# Nanobody variants against a Eubacteriales phosphoesterase

A loop tyrosine, offering both an aromatic ring and a hydroxyl group, is the most distinctive residue of this site on a phosphoesterase from Eubacteriales. Most of the remaining site lies on strands. All structures and binding effects described here are computed, and none comes from a laboratory measurement.

Target sequence: MIRALILSDIHGEENNLRWLLEEVWKQVGPIDAYICLGDGVRDFDRAEAFIRERDPHATMYAVRGNCDFTANHPDRLVIHLGGLKIYMTHGHIHRVKSGLDYLYGAARAEGVDIALYGHTHRANVEYTQPWMINPGAAQDDCCAMLEIENSKPHVKMISLGFK

Starting nanobody (VHH) sequence: AVQLQASGGGFVQPGGSLRLSCAASGFTFLIQAMGWFRQAPGKEREFVSAIEVIVGNTFYADSVKGRFTISRDNSKNTVYLQMNSLRAEDTATYYCAAATALSDDYDEKEVYDYWGQGTQVTVSS

Predicted complex (target, then binder):
């Protein structure tokens, strides 16, 4: 089984990111990949040492968002996890605040199994082909977990503000 | 594990209303969606409604659209089914269920990992 934690929109909340990670770690075993969908890639990169204390072999993936002014991360990325092809974007380049049509088109063109986006600060799932998933904002204690077994994805939304 | 307790059933006249509740306990953080199924005597268990408890997407069987409303109160780990304009064909045992992963097939029983004992709804003329 491959486990990936999906984060977006950290917005400088480094202490909250640490707290969110600790709370997630109480609930799951080893995490193989950490994914940042932008607007806080610096905070994500600064958390690497903290993450590697818990998951020393984890792969870290990041794309830049519209607020990541000094970051050299790509605006989009296609990754491969557990036999799945996954599109990563912050979503601002696809105008996701105005609807998902451009993102859907881009994801279809890449032939991905799952498209991940952020930017709206609103957790969302669209059951199109591919599925389009927004983990919500990490600054709001939201993230998502992707678990892959035998090339079959299981997606779980996490919101620690809904106790 | 997760335990589910359905309640709120009873006897009602045609055209009446009932509100069912499904309270979750135990490892409730595992729950991604909760749903309602019903089973009349001699029939297979059929889908009624579901809600994704974090995102809020809702799903309804065609036979109940416009009459039933599913909602959630995450502070109480409880899902509600408001049943309006009840008909004789709504008479059944209503079961709540919980899924631990997102799905696009909430009308399939196999999506759900946990099931409650059910509550009886009887619509009599």
């Amino acid at each position: 089984m491959i486990r990936a934690l999906i984060l977006s929109d950290i917005h400088g909340e480094e202490n909250n990111l640490r707290w969110l990670l600790e709370e997630v770690w109480k609930q799951v075993g080893p995490i193989d990949a950490y994914i940042c969908l932008g607007d806080g890639v610096r905070d994500f990169d600064r958390a690497e040492a903290f993450i590697r204390e818990r998951d020393p072999h984890a792969t870290m993936y990041a794309v830049r968002g519209n607020c990541d002014f000094t970051a050299n991360h790509p605006d989009r990325l296609v990754i491969h996890l557990g036999g799945l092809k996954i599109y990563m974007t912050h979503g601002h380049i696809h105008r996701v605040k105005s609807g998902l049509d451009y993102l859907y088109g881009a994801a279809r063109a890449e032939g991905v199994d799952i498209a991940l986006y952020g930017h709206t600060h609103r957790a969302n799932v669209e059951y199109t082909q591919p599925w389009m998933i927004n983990p919500g904002a990490a600054q709001d204690d939201c993230c998502a977990m992707l678990e892959i077994e035998n090339s079959k994805p299981h997606v779980k939304m996490i919101s620690l503000g809904f106790k | 594990a997760v335990q589910l307790q359905a309640s709120g059933g009873g006897f009602v006249q045609p055209g009446g209303s009932l509100r069912l509740s499904c309270a979750a306990s135990g490892f409730t953080f595992l729950i991604q969606a909760m749903g309602w199924f019903r089973q009349a005597p001699g029939k297979e268990r059929e889908f009624v409604s579901a809600i994704e408890v974090i995102v809020g997407n809702t799903f309804y069987a065609d036979s109940v659209k416009g009459r039933f409303t599913i909602s959630r109160d995450n502070s109480k780990n409880t899902v509600y089914l408001q049943m309006n304009s009840l008909r004789a064909e709504d008479t059944a045992t209503y079961y709540c269920a919980a899924a631990t992963a997102l799905s696009d097939d909430y009308d399939e029983k196999e999506v759900y990992d946990y099931w409650g004992q059910g509550t009886q709804v009887t619509v009599s003329s």

Residues are numbered sequentially along each chain, without an antibody numbering scheme. In the starting model, binder E52, S103 and D104 surround that tyrosine, target Y127, while binder Q32, I54, V55 and L102 gather around target M157. Every substitution is in the binder, and each design is built from and compared with the best design so far.

Design 1. For Q32R+L102T, the prediction is greatly reduced binding. In the starting design, Q32 in CDR1 rests against target K156 and M157 and hydrogen bonds to the M157 backbone. L102 in CDR3 lies on target V125, V155 and M157, with a backbone hydrogen bond to V155. The variant cannot be placed reliably on the target. Arginine brings a positive charge near a lysine and threonine brings a hydroxyl into a nonpolar patch, so either could be responsible. Neither is kept.

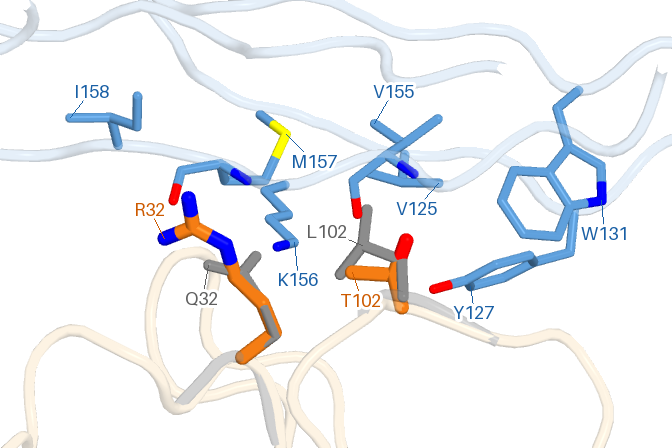
Q32R+L102T laid onto the earlier design's pose, with old side chains in gray, new ones in orange and target residues, including V125, V155, K156 and M157, in blue. Dashes in these pictures mark polar contacts in a single prediction; the text goes by what most predictions agree on, which may be fewer bonds.

Design 2. L102V+D104M likely makes the nanobody a much looser binder. Valine shortens the side chain facing target V125, V155 and M157, and methionine replaces the short, charged CDR3 residue that leans on target Y127 and W131. No dependable pose emerges, so the effects cannot be separated. The starting design stays.

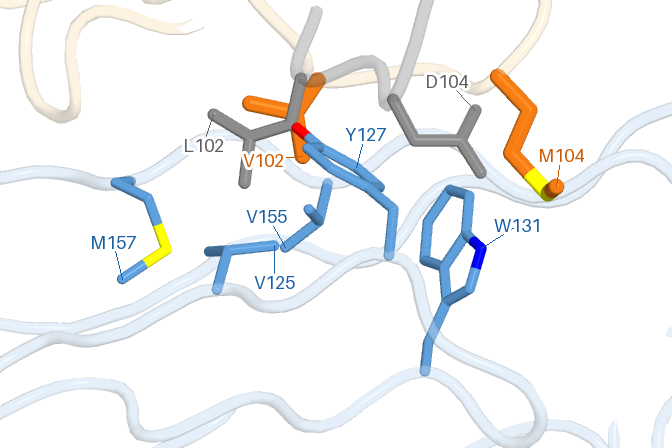
L102V+D104M with target V125, Y127, W131, V155 and M157.

Design 3. The I54V+T100I variant shows reduced predicted binding. I54 in CDR2 contacts target M157, whereas T100 in CDR3 only grazes target K156. The pair trims one nonpolar side chain and replaces a small polar one with a larger hydrocarbon. The modelled complex is too uncertain to show which matters, and both are dropped.

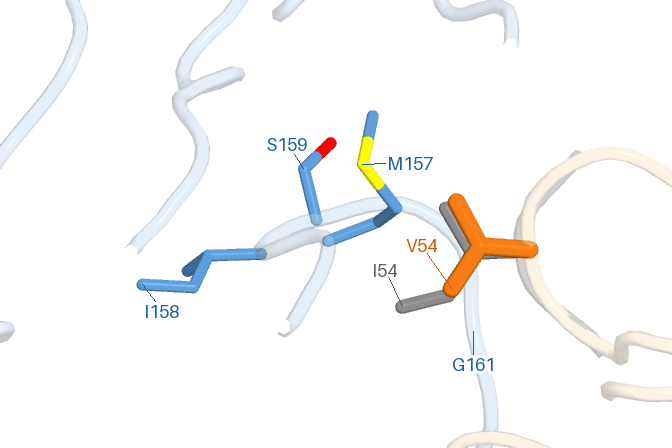
I54V with target M157, I158 and S159.

Design 4. Under A101V, the interface is expected to become far weaker. A101 in CDR3 makes only glancing contact with target H154 and V155, and the valine variant has no reliable pose. One possibility is that a branched side chain disturbs the neighbouring backbone bond between binder L102 and target V155. Alanine stays.

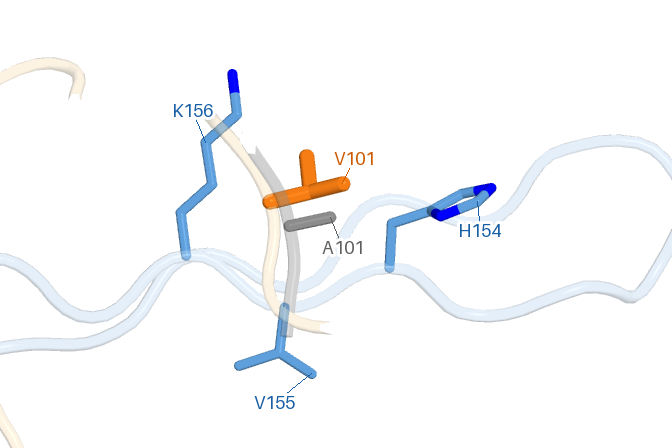
A101V with target H154, V155 and K156.

Design 5. D104P+Y106L puts predicted binding below that of the best design so far. Binder D104 sits against target Y127 and W131, and Y106, also in CDR3, brushes Y127. Proline restricts the backbone and leucine removes an aromatic ring. Either might reshape the loop, but there is no trustworthy pose to check. Neither is carried forward.

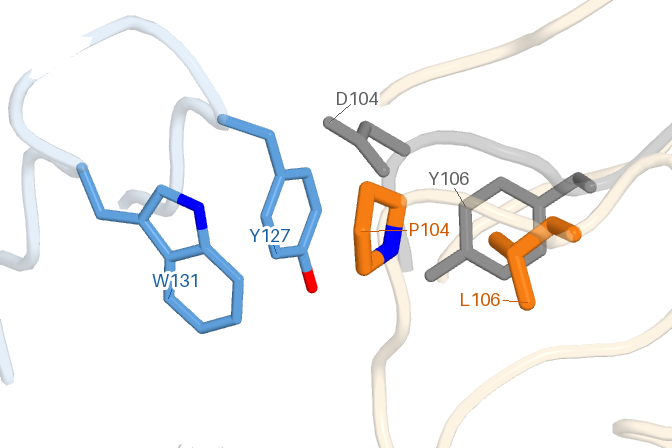
D104P+Y106L with target Y127 and W131.

Design 6. For F29S+D104E, the predicted result is a large loss of binding. F29 in CDR1 lies against Q27 in a target helix, and serine offers much less surface for that contact. Glutamate keeps the charge of binder D104 but carries it farther out, which may fit poorly beside target Y127 and W131. The variant's placement is uncertain, and it is set aside.

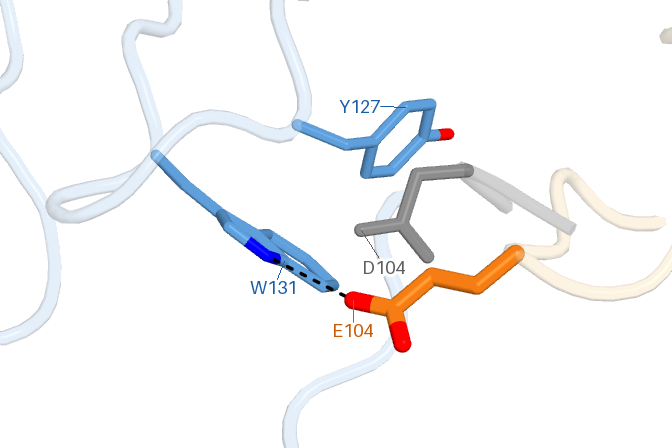
D104E with target Y127 and W131.

Design 7. D104Y likely gives a far looser binder. A large ring replaces the aspartate next to target Y127 and W131, and the model no longer settles on a binding mode. Aromatic side chains often pack well together, but this version of the nanobody may be unable to accommodate the bulk. Aspartate stays.

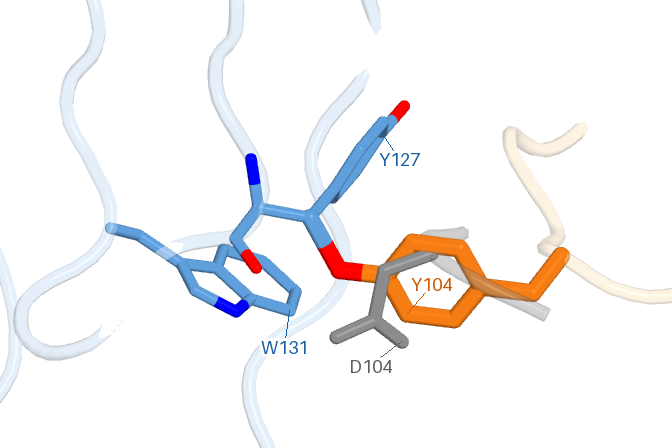
D104Y with target Y127 and W131.

Design 8. The F29S+D104P variant shows essentially unchanged predicted binding. Binder S29 makes no lasting contact and V55 loses target N124, while P104 still rests on target Y127 and W131. Design 6 differs only in having glutamate at 104, so proline appears to suit this position better. Evidently the interface can hold without the F29 ring or the D104 charge. With no gain, the starting design remains the best so far.

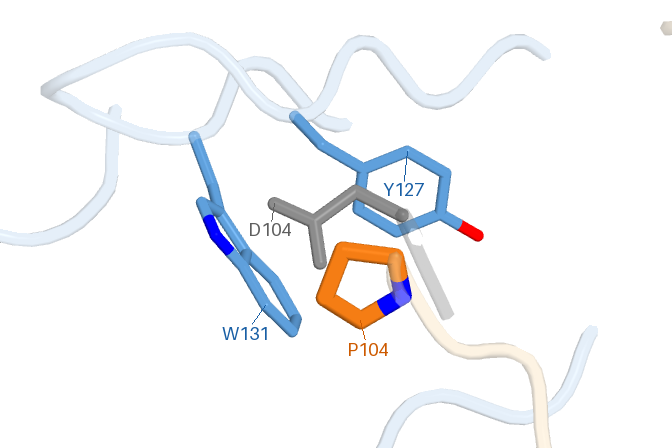
D104P with target Y127 and W131.

Design 9. Under S103T, the interface is predicted to become stronger. This CDR3 residue hydrogen bonds to target Y127 through its backbone both before and after, and binder D104 loses its contact with target W131. The contacts do not explain the gain, although threonine's branched side chain may steady the loop. S103T is carried forward.

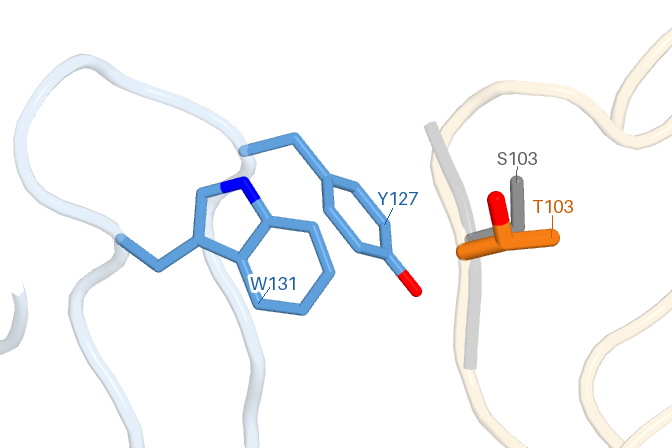
S103T with target Y127 and W131.

Design 10. I54V+L102V moves predicted binding up. In the best design so far, binder I54 reaches target M157, I158 and S159, and valine keeps M157 and S159. At binder position 102, valine trades target M157 for Y127 while retaining V125, V155 and the backbone bond. Binder V55 also shifts from target V125 to A123. Both substitutions appear in poorer variants (designs 2 and 3), but with other partners and without T103, so context seems to matter. Both are kept alongside S103T.

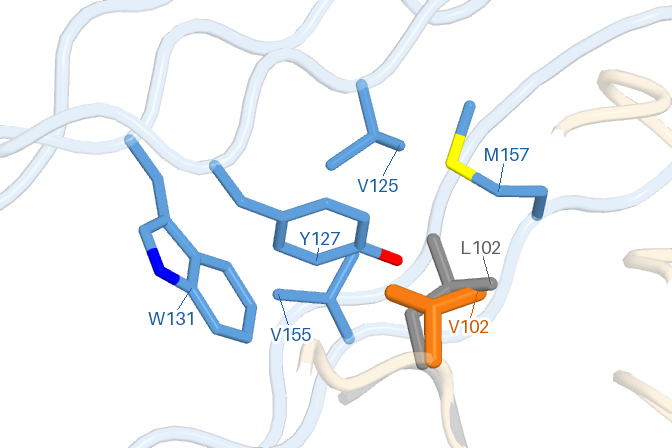
L102V with target V125, Y127, V155 and M157.

Design 11. For V102L, the prediction is reduced binding. Leucine regains target M157 and gives up Y127. Binder V55 recovers target V125 and binder Y106 forms a hydrogen bond to Y127, so added contacts need not mean a better design. This reversal isolates position 102 and suggests that the compact valine fits better beside Y127 in this background. V102 stays.

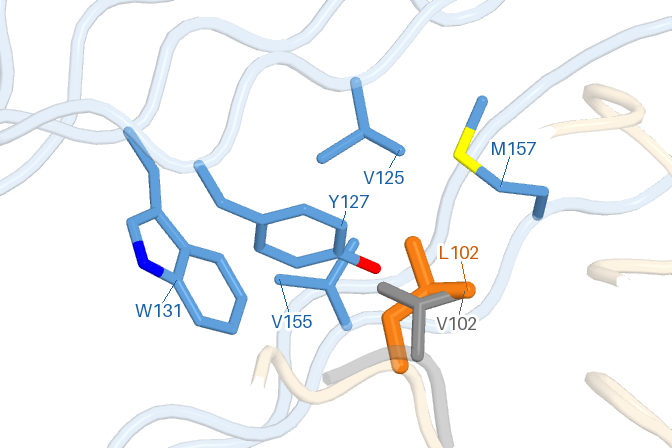
V102L with target V125, Y127, V155 and M157.

Design 12. V54I+K109E likely makes the nanobody a looser binder. Isoleucine touches target M157 and S159 just as valine does, and CDR3 position 109 has no persistent target contact with either charge. The contacts leave the loss unexplained, and it cannot be assigned to one substitution. Neither is kept.

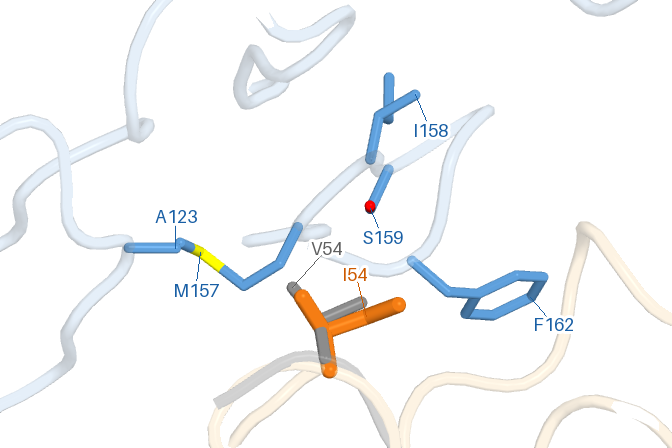
V54I with target M157, I158 and S159.

Design 13. The A33R+V102L variant shows improved predicted binding. A33 in CDR1 has no regular contact with the target, whereas arginine is long enough to hydrogen bond to target Y127. L102 keeps its packing and backbone bond with target V155 but leaves V125 and Y127. Binder T103 exchanges its bond to Y127 for contact with target H154, A101 gains target K156, and D104 regains target W131. Since V102L alone is unfavorable in design 11, the gain points to A33R, plausibly through its new bond and the resettling of CDR3. Both substitutions are carried forward.

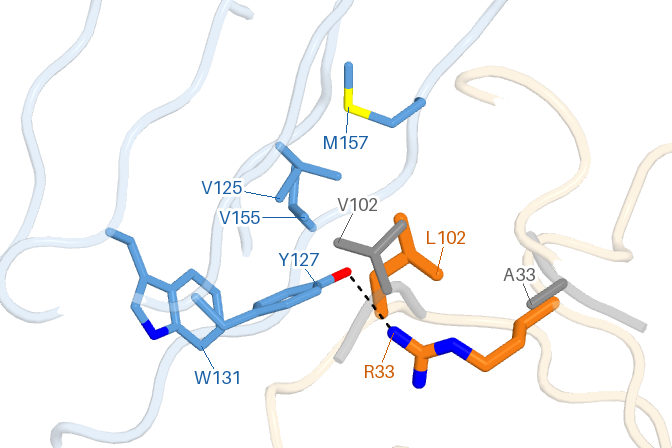
A33R+V102L with target V125, Y127, W131 and V155.

Design 14. Under V55Y+D104I, the modelled interface becomes much weaker. V55 in CDR2 nestles against target A123, N124 and M157, where tyrosine may be too large. Isoleucine puts a branched hydrocarbon in place of the aspartate beside target Y127 and W131. No credible pose is obtained, either substitution could be the cause, and both are dropped.

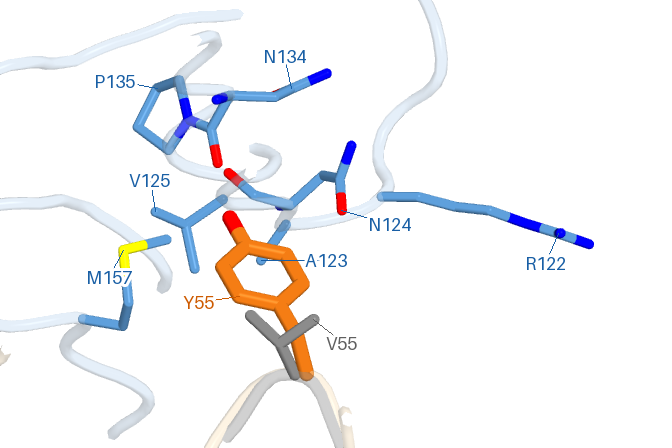
V55Y laid onto the earlier design's pose, with target A123, N124, V125 and M157.

Design 15. D104Y leaves predicted binding about level with the best design so far. Tyrosine keeps target Y127 and W131 and adds Q129. Binder Y106 comes against Y127, while T103 loses target H154. The same substitution is very costly in design 7, so the intervening changes seem to make this position more tolerant. D104 is retained.

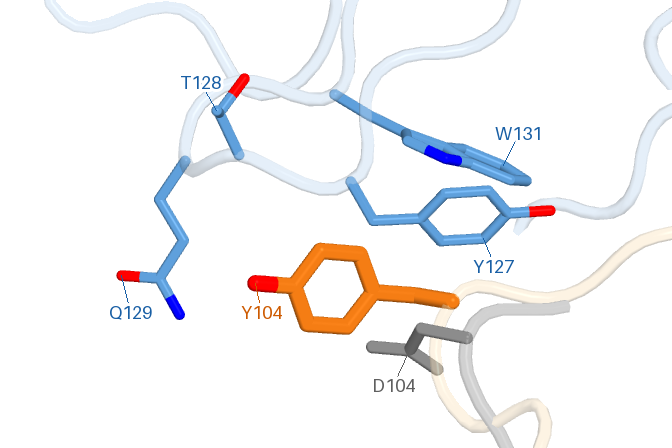
D104Y with target Y127, Q129 and W131.

Design 16. For E52D+A101V, the prediction is weaker binding. In CDR2, the shorter aspartate still hydrogen bonds to target Y127 but no longer packs against it. Binder V101 touches target H154 and K156 as alanine does, and V54 loses target S159. Reduced packing on Y127 may contribute, but A101V is unfavorable by itself in design 4, so the cause remains open. Neither is kept.

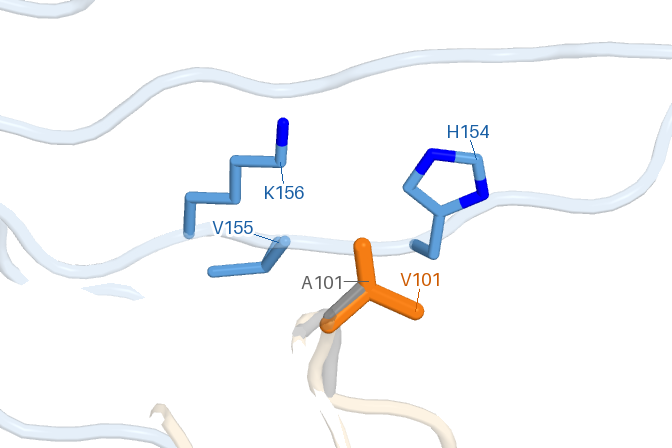
A101V with target H154, V155 and K156.

Design 17. D104W likely makes the binder neither tighter nor looser. Tryptophan lies against target Y127 and W131, as aspartate does, and adds a hydrogen bond to the backbone of target T128. As in design 15, extra contact from this position brings no clear benefit, and the substitution is not carried forward.

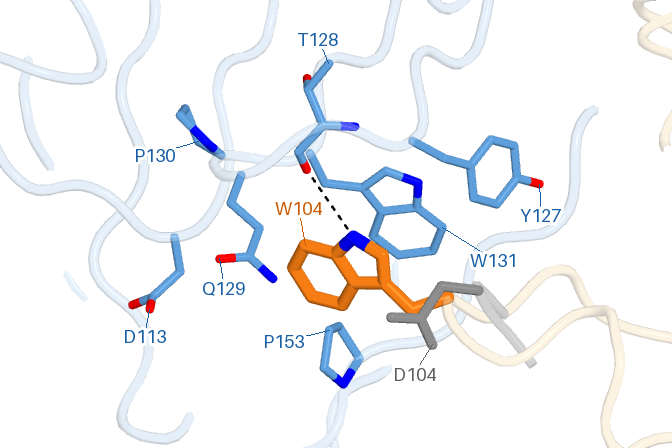
D104W with target Y127, T128 and W131.

The best design overall is design 13, which differs from the start by A33R+I54V+S103T. Its predicted binding is far better than that of the start, and its interface is modelled with confidence.

Final sequence: AVQLQASGGGFVQPGGSLRLSCAASGFTFLIQRMGWFRQAPGKEREFVSAIEVVVGNTFYADSVKGRFTISRDNSKNTVYLQMNSLRAEDTATYYCAAATALTDDYDEKEVYDYWGQGTQVTVSS

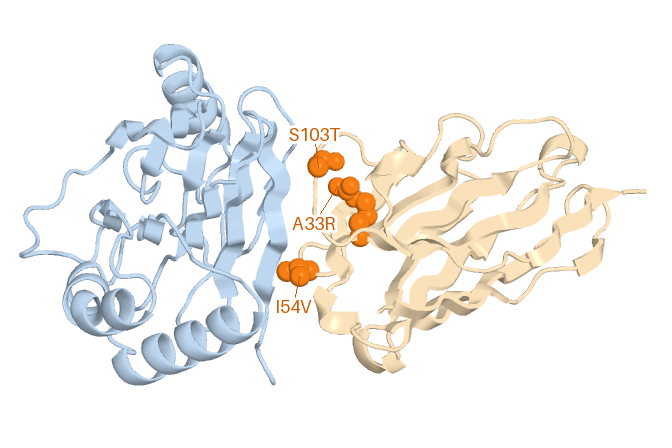
The whole final complex, with the target in pale blue, the binder in pale orange and the side chains that differ from the start as orange spheres.

The predictions favor a binder that surrounds target Y127 and holds on to the backbone of the nearby strands. Long polar side chains at binder positions 33 and 52, arginine and glutamate, hydrogen bond to the tyrosine, while F59 and D104 pack against it. Binder Q32, N57 and L102 bond to the backbones of target M157, V125 and V155, respectively. Modest nonpolar side chains suit the strand surface: valines at binder positions 54 and 55 cover target M157, and position 102 takes valine or leucine, with valine preferred in the direct comparison made without R33. Alanine is favored over valine at 101, and threonine over serine at 103.

The clearest substitution to avoid is A101V. Arginine at 32, aspartate at 52, tyrosine at 55 and threonine at 102 are also suspect, although each appears only in a paired change. Position 104 tolerates aromatic residues once R33, V54 and T103 are present, but no replacement tried there improves predicted binding over aspartate.